Interviewer: The target is an HTH cro/C1-type domain-containing protein from Bacillota.

Target sequence: MSYDRSRKMTLLCAAKVRSRICVCGKEQLEVAEWCLVSPRQVRNWIRKDTNISVSNLFNLADFLNCHPEDLVISHPMPKERE

Starting binder: MLLLKILKKIIKKLKKLKGGSEAAANISPDDLSQDQFDILLDRMRQWREQGGEGEEDFIEQAAAAIAAA

Computed backbone of the complex, before any changes:
């Protein structure tokens, strides 16, 4: 079992981020200012699951009053037929 | 802000475990491998489930686990 399920990508989950932003009543611009990223980057974060730096993840979680692990999802890496 | 502060403390402890010299002090949070990142998140979850107590011990244990990966 050392290879099959150990091959995962931890990505920022767009759905969880959208949900937390809605619950917290934050604006995308406020998120961008807090995290020191562009508004386009925030739109990318809420549009699709993305790679996020550890620093940005922790900043985002802190702003949204949740835990970093609440904002991520593990994606299994495609490896079956290839 | 508070979470980022904890992260920076973990990285500082990791630098001590890996290097022991000032040249090794250039490790940043963004240099973590995927495995180290997953360990960090899992340790944060466990710490939260235990009530978020013992921040200093948690930082030490998390840094040690990341260093071992």
């Amino acid at each position: 079992m050392s290879y099959d399920r150990s091959r995962k990508m931890t990505l920022l989950c767009a759905a969880k981020v959208r949900s937390r932003i809605c619950v917290c009543g934050k604006e995308q611009l406020e998120v961008a200012e807090w995290c020191l990223v562009s508004p386009r980057q925030v739109r990318n974060w809420i549009r699709k699951d993305t790679n996020i730096s550890v620093s940005n993840l922790f900043n985002l979680a802190d702003f949204l009053n949740c835990h970093p692990e609440d904002l991520v999802i593990s994606h299994p890496m495609p490896k079956e037929r290839e | 802000m508070l979470l980022l502060k904890i992260l920076k403390k973990i990285i500082k402890k990791l630098k001590k475990l890996k290097g022991g010299s000032e040249a090794a002090a250039n490790i940043s949070p963004d240099d973590l491998s995927q495995d180290q990142f997953d360990i960090l998140l899992d340790r944060m979850r466990q710490w939260r489930e235990q009530g978020g107590e013992g921040e200093e011990d948690f930082i030490e244990q998390a840094a040690a686990a990341i260093a071992a990966a």

All structures and binding outcomes here are computed, not measured.

Does L4M reduce the binder's affinity for the target?

Designer: No, it raises predicted affinity and becomes the current lead. In the binder's first helix, Leu4 rests against target Asn59. Methionine keeps that contact, reaches target Phe58 and hydrogen-bonds through its backbone to Asp62. Its longer, flexible side chain probably fits this surface better.

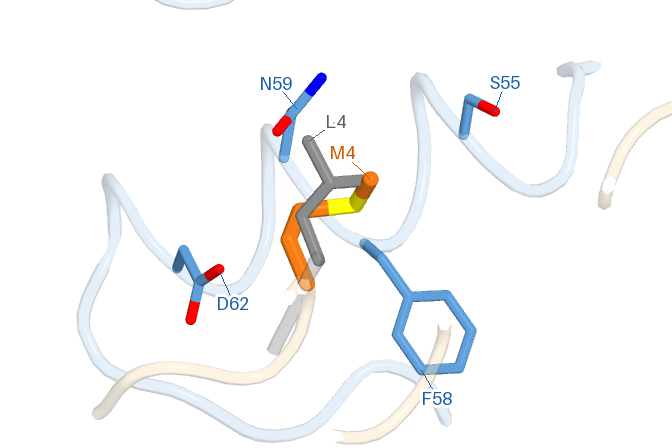
L4M, with the old side chain gray, the new one orange, and target Ser55, Phe58, Asn59 and Asp62 blue. The close-ups each come from a single predicted structure, whose polar contacts are dashed; the text goes by what most predictions agree on, which may be fewer bonds.

Interviewer: Is F37M likely to strengthen binding?

Designer: No, it is predicted to be neutral, so the lead stands. Phe37, in binder helix 3, lies against target Thr10, Val54 and Leu57. Methionine misses Leu57, while binder Gln34 gains a hydrogen bond to Thr10's backbone, possibly compensating.

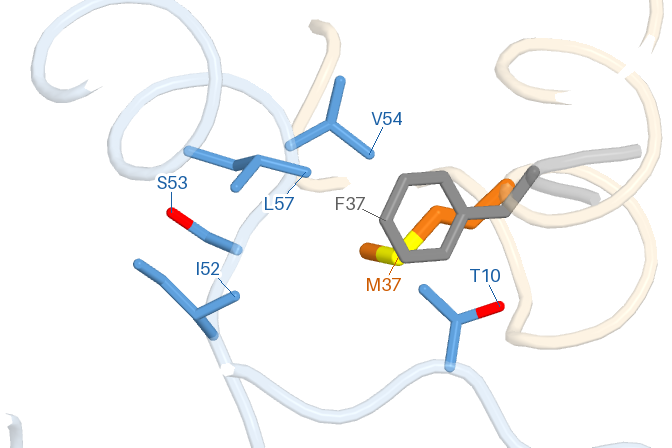
F37M beside target Thr10, Val54 and Leu57.

Interviewer: I'm tempted to drop L3W with D38N. Would I miss a better binder?

Designer: Yes, predicted binding improves greatly, and this becomes the current lead. In helix 1, Trp3 retains leucine's contacts with target Phe58, Ala61, Asp62 and Pro68, adding His67 and a hydrogen bond to Cys66's backbone. In helix 3, Asn38 preserves aspartate's hydrogen bond to target Thr10 and adds one to Lys8's backbone. Binder Asp42 also forms a salt bridge with Lys8. The broad ring and the amide's hydrogen-bond donor may both help, but their shares can't be separated.

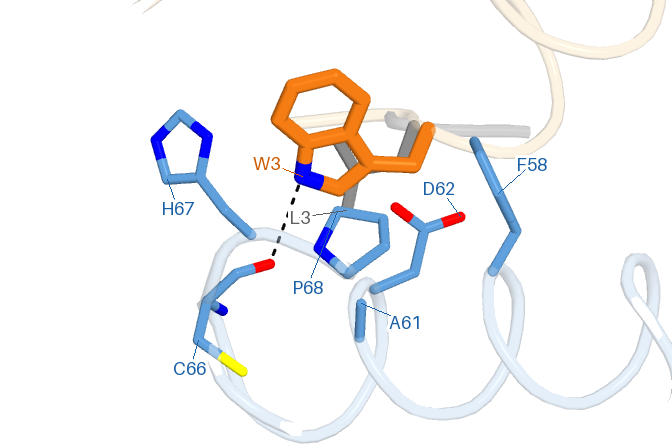
L3W among target Phe58, Ala61, Asp62, Cys66, His67 and Pro68.

Interviewer: What's the binding verdict on D30N with M44R?

Designer: Unfavorable: much weaker predicted binding. The binder's loop residue Asp30 hydrogen-bonds to target Ser55 and the backbone of Val54 and Ser55; asparagine shifts to Ser53. In helix 3, Met44 covers target Phe58 and Pro68, whereas arginine leaves Phe58 and bonds with His67 and Glu69. Those polar gains may not repay the losses.

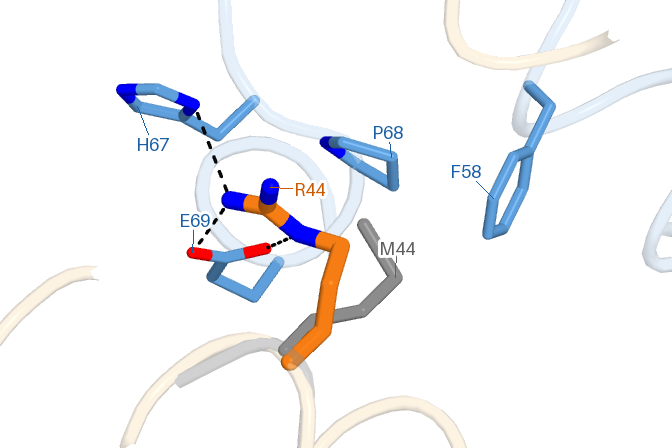
M44R with target Phe58, His67, Pro68 and Glu69.

Interviewer: Is the candidate with D30A and N38I expected to keep, gain or lose binding?

Designer: It is expected to lose some, so both changes are left behind. Binder Ala30 only grazes target Ser53 and Val54, and Ile38 touches Lys8 without asparagine's bonds to Lys8 and Thr10. Neither new side chain can hydrogen-bond, which plausibly explains the decline.

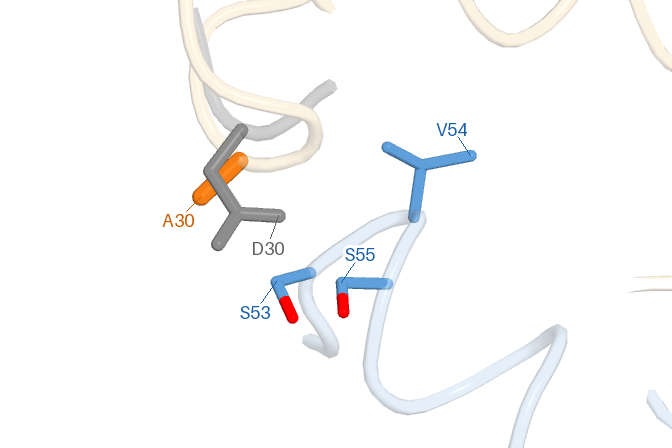
D30A near target Ser53, Val54 and Ser55.

Interviewer: Do L2A and P29T reduce affinity?

Designer: No, predicted affinity stays about level, and the lead is unchanged. Both sit in binder loops. Position 2 skims target Asp62 either way, while threonine trades proline's contact with target Val54 for Ser55. Binder Leu32 picks up Val54, perhaps filling the gap.

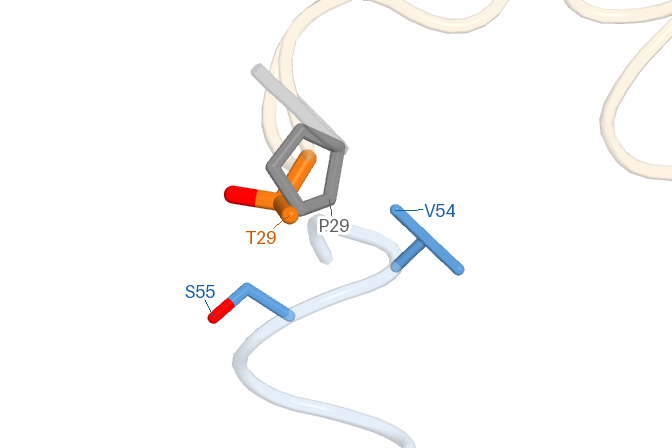
P29T beside target Val54 and Ser55.

Interviewer: Is L2R with P29R likely to strengthen binding?

Designer: No, the prediction is neutral, so neither carries forward. Binder Arg2 bonds to target Asp62 through its backbone, and Arg29 finds no lasting partner. Binder Leu32 again takes over target Val54, suggesting that proline's contact is replaceable.

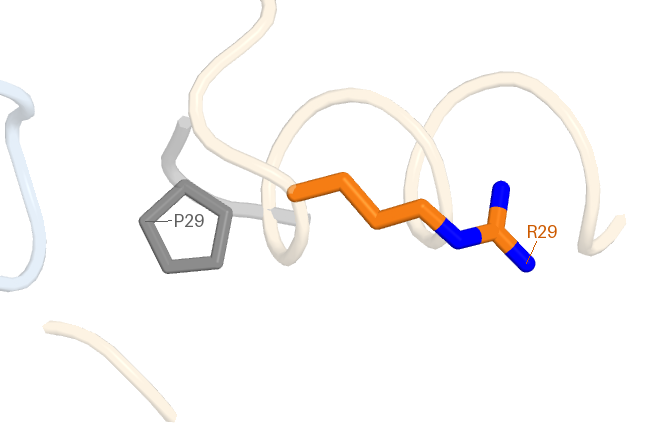
P29R, with the old binder overlaid on the new pose and no target residue near enough to draw.

Interviewer: Would skipping F37M on the current lead mean missing a better binder?

Designer: No, it is predicted to bind about the same, and Phe37 stays. Methionine again holds target Thr10 and Val54 but loses Leu57, which binder Leu41 now reaches.

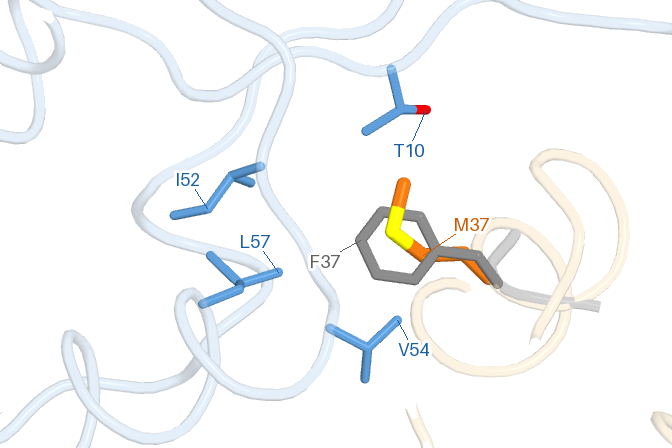
F37M with target Thr10, Ile52, Val54 and Leu57.

Interviewer: What's the verdict on L2S with D31N?

Designer: Favorable: stronger predicted binding, making this the current lead. The contacts don't really explain it. Binder Ser2, like leucine, only brushes target Asp62, and loop position 31 has no stable contact before or after. The visible gain is binder Arg45 settling against target Glu69.

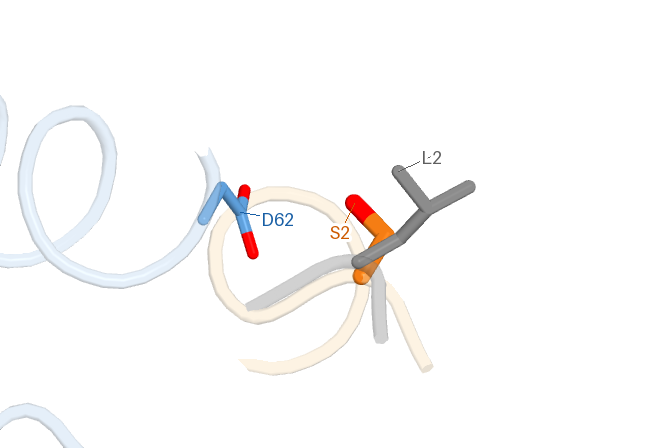
L2S near target Asp62.

Interviewer: Should I expect P29V with E60N to keep, gain or lose binding?

Designer: Expect weaker binding, so the lead stands. Binder position 29 moves from target Val54 to Ser55, and neighboring Asp30 loses its bonds to their backbone. Valine may hold the loop differently from rigid proline. Position 60, in binder helix 4, has no consistent target contact either way.

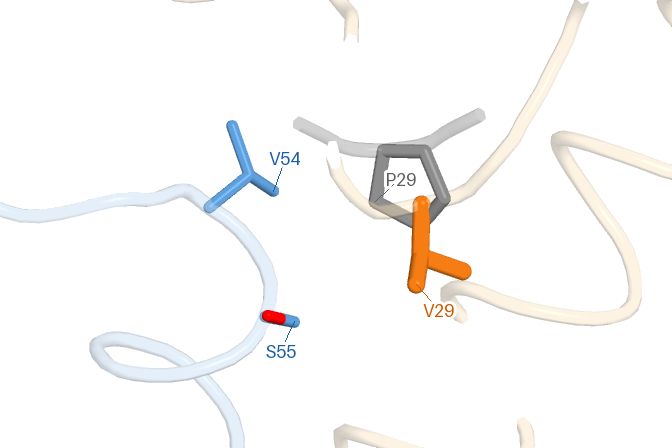
P29V beside target Val54 and Ser55.

Interviewer: Does S2Y with D42W reduce affinity?

Designer: No, computed affinity is about the same, and neither is adopted. Binder Tyr2 gains a backbone hydrogen bond to target Asp62, and binder Met1 meets target Trp34. In helix 3, Trp42 gives up the salt bridge to target Lys8, so that bridge seems dispensable, or else is offset.

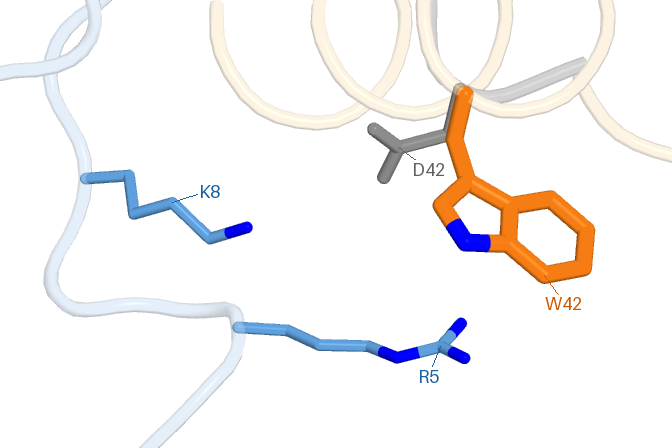
D42W with target Arg5 and Lys8.

Interviewer: Are D30W and L41Y likely to strengthen binding?

Designer: No, they are predicted to weaken it sharply. Binder Trp30 leans on target Ser55 without aspartate's hydrogen bonds. In helix 3, Tyr41 keeps leucine's contact with target Thr10 but exchanges Glu69 for Val72. The lost bonds, the added bulk or both could be responsible.

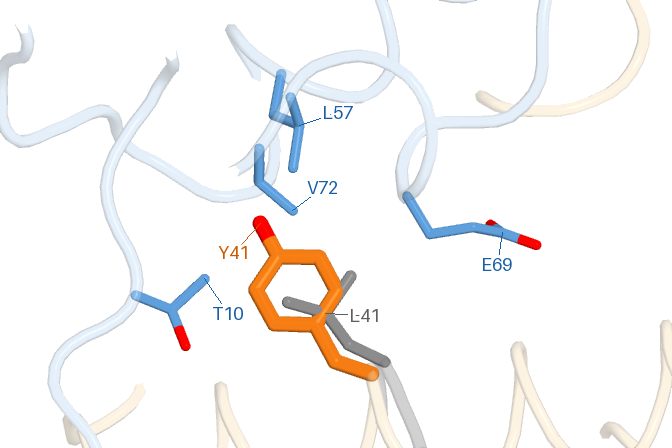
L41Y among target Thr10, Leu57, Glu69 and Val72.

Interviewer: I'm inclined to drop P29I with N38D. Would that cost me a better binder?

Designer: No, drop it; predicted binding falls steeply. Binder Ile29 shifts to target Ser55, as valine does, and Asp30 again loses its bonds to the target backbone. Binder Asp38 keeps target Thr10 but loses Lys8. This fits a useful role for asparagine's amide, though the paired change prevents proof.

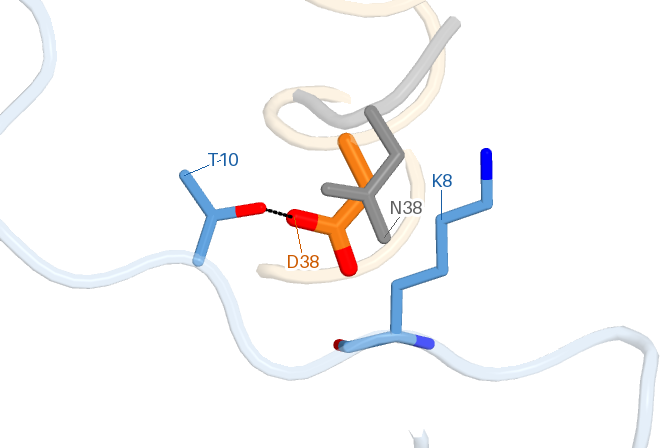
N38D beside target Lys8 and Thr10.

Interviewer: What's the binding verdict on D42E with R48Q?

Designer: Unfavorable: far weaker modelled binding. Arg48, in binder helix 3, forms salt bridges with target Glu69 and Asp70; neutral glutamine retains only the His67 contact. Binder Glu42 loses target Lys8, and Trp3 loses some packing. Since the candidate with D42W tolerates losing Lys8, I suspect the missing arginine matters more.

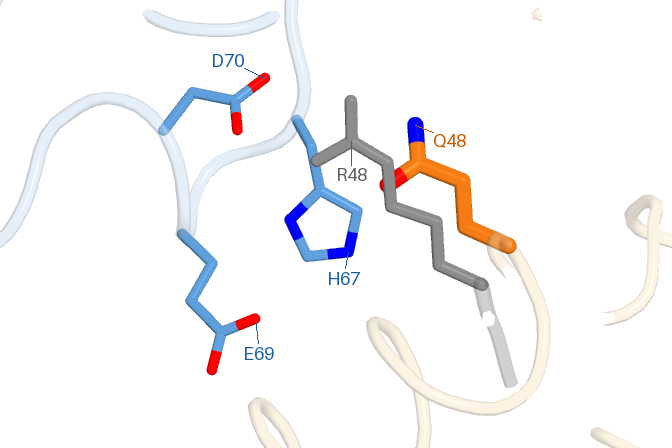
R48Q with target His67, Glu69 and Asp70.

Interviewer: Is I11V with F37L expected to keep, gain or lose binding?

Designer: It is expected to keep it, leaving the lead in place. Position 11, in binder helix 1, has no regular target contact with either residue. Leu37 holds target Thr10 and Val54 without Leu57, like methionine. Binder Asp30 loses its bonds to the target backbone here too, so that loss doesn't always bring a penalty.

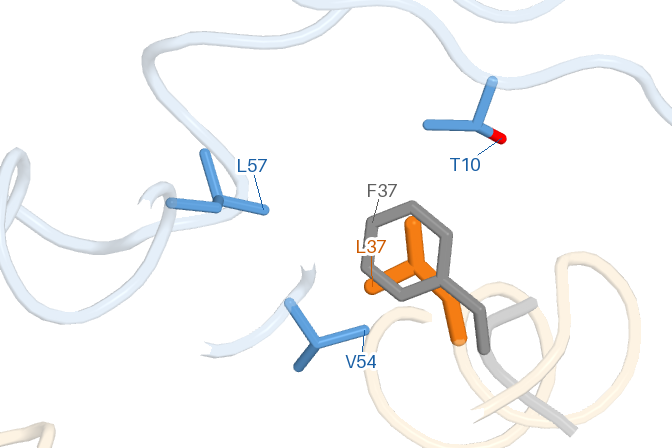
F37L beside target Thr10, Val54 and Leu57.

Interviewer: Does L32R with R45H reduce affinity?

Designer: Yes, predicted affinity drops. In the binder loop, Arg32 reaches target Asn51, where leucine has no steady partner. In helix 3, His45 adds a hydrogen bond to target Glu69 and removes arginine's like charge near Lys8. Losses elsewhere may outweigh this: binder Pro29 and Asp30 let go of target Val54, and Trp3 no longer packs against target Asp62.

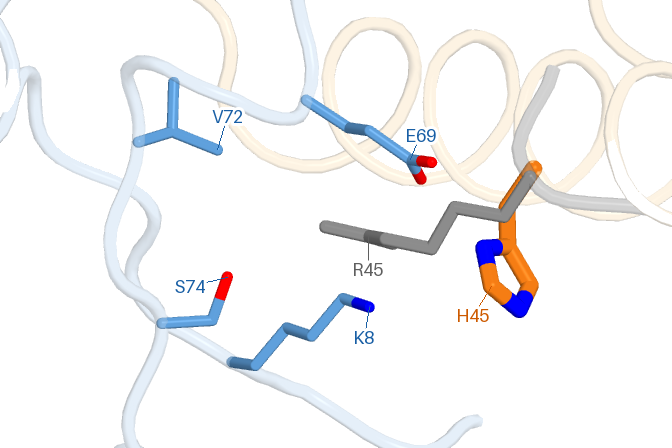
R45H among target Lys8, Glu69, Val72 and Ser74.

Interviewer: Which design comes out best?

Designer: The one carrying L2S, L3W, L4M, D31N and D38N. It is predicted to bind far better than the start, with a confidently modelled interface.

Final sequence: MSWMKILKKIIKKLKKLKGGSEAAANISPDNLSQDQFNILLDRMRQWREQGGEGEEDFIEQAAAAIAAA

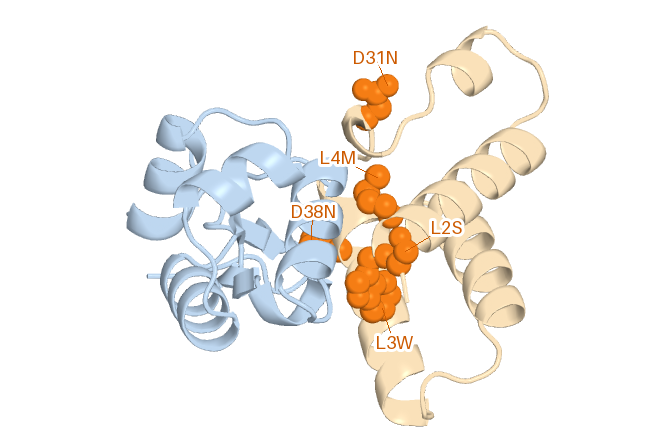
The final complex, with the target pale blue, the binder pale orange and the changed side chains as orange spheres.

Interviewer: What does this target want from a binder?

Designer: The predictions favor hydrophobic cover around target Phe58 and Pro68: a large aromatic at binder position 3 and methionine at 4, supported by Leu7, Leu40 and Met44. Binder position 37 accepts phenylalanine, methionine or leucine against target Thr10 and Val54.

Around that core, they favor aspartate at 30 for target Val54 and Ser55, asparagine at 38 for target Lys8 and Thr10, and arginine at 48 for target Glu69 and Asp70. Binder Ser2 and Asn31 are favored together, for unclear reasons.

They argue against replacing binder Asp30, Asn38 or Arg48, and against valine or isoleucine at 29, tyrosine at 41, arginine at 44, or L32R with R45H. All these warnings come from paired changes, so blame on any single residue remains an inference.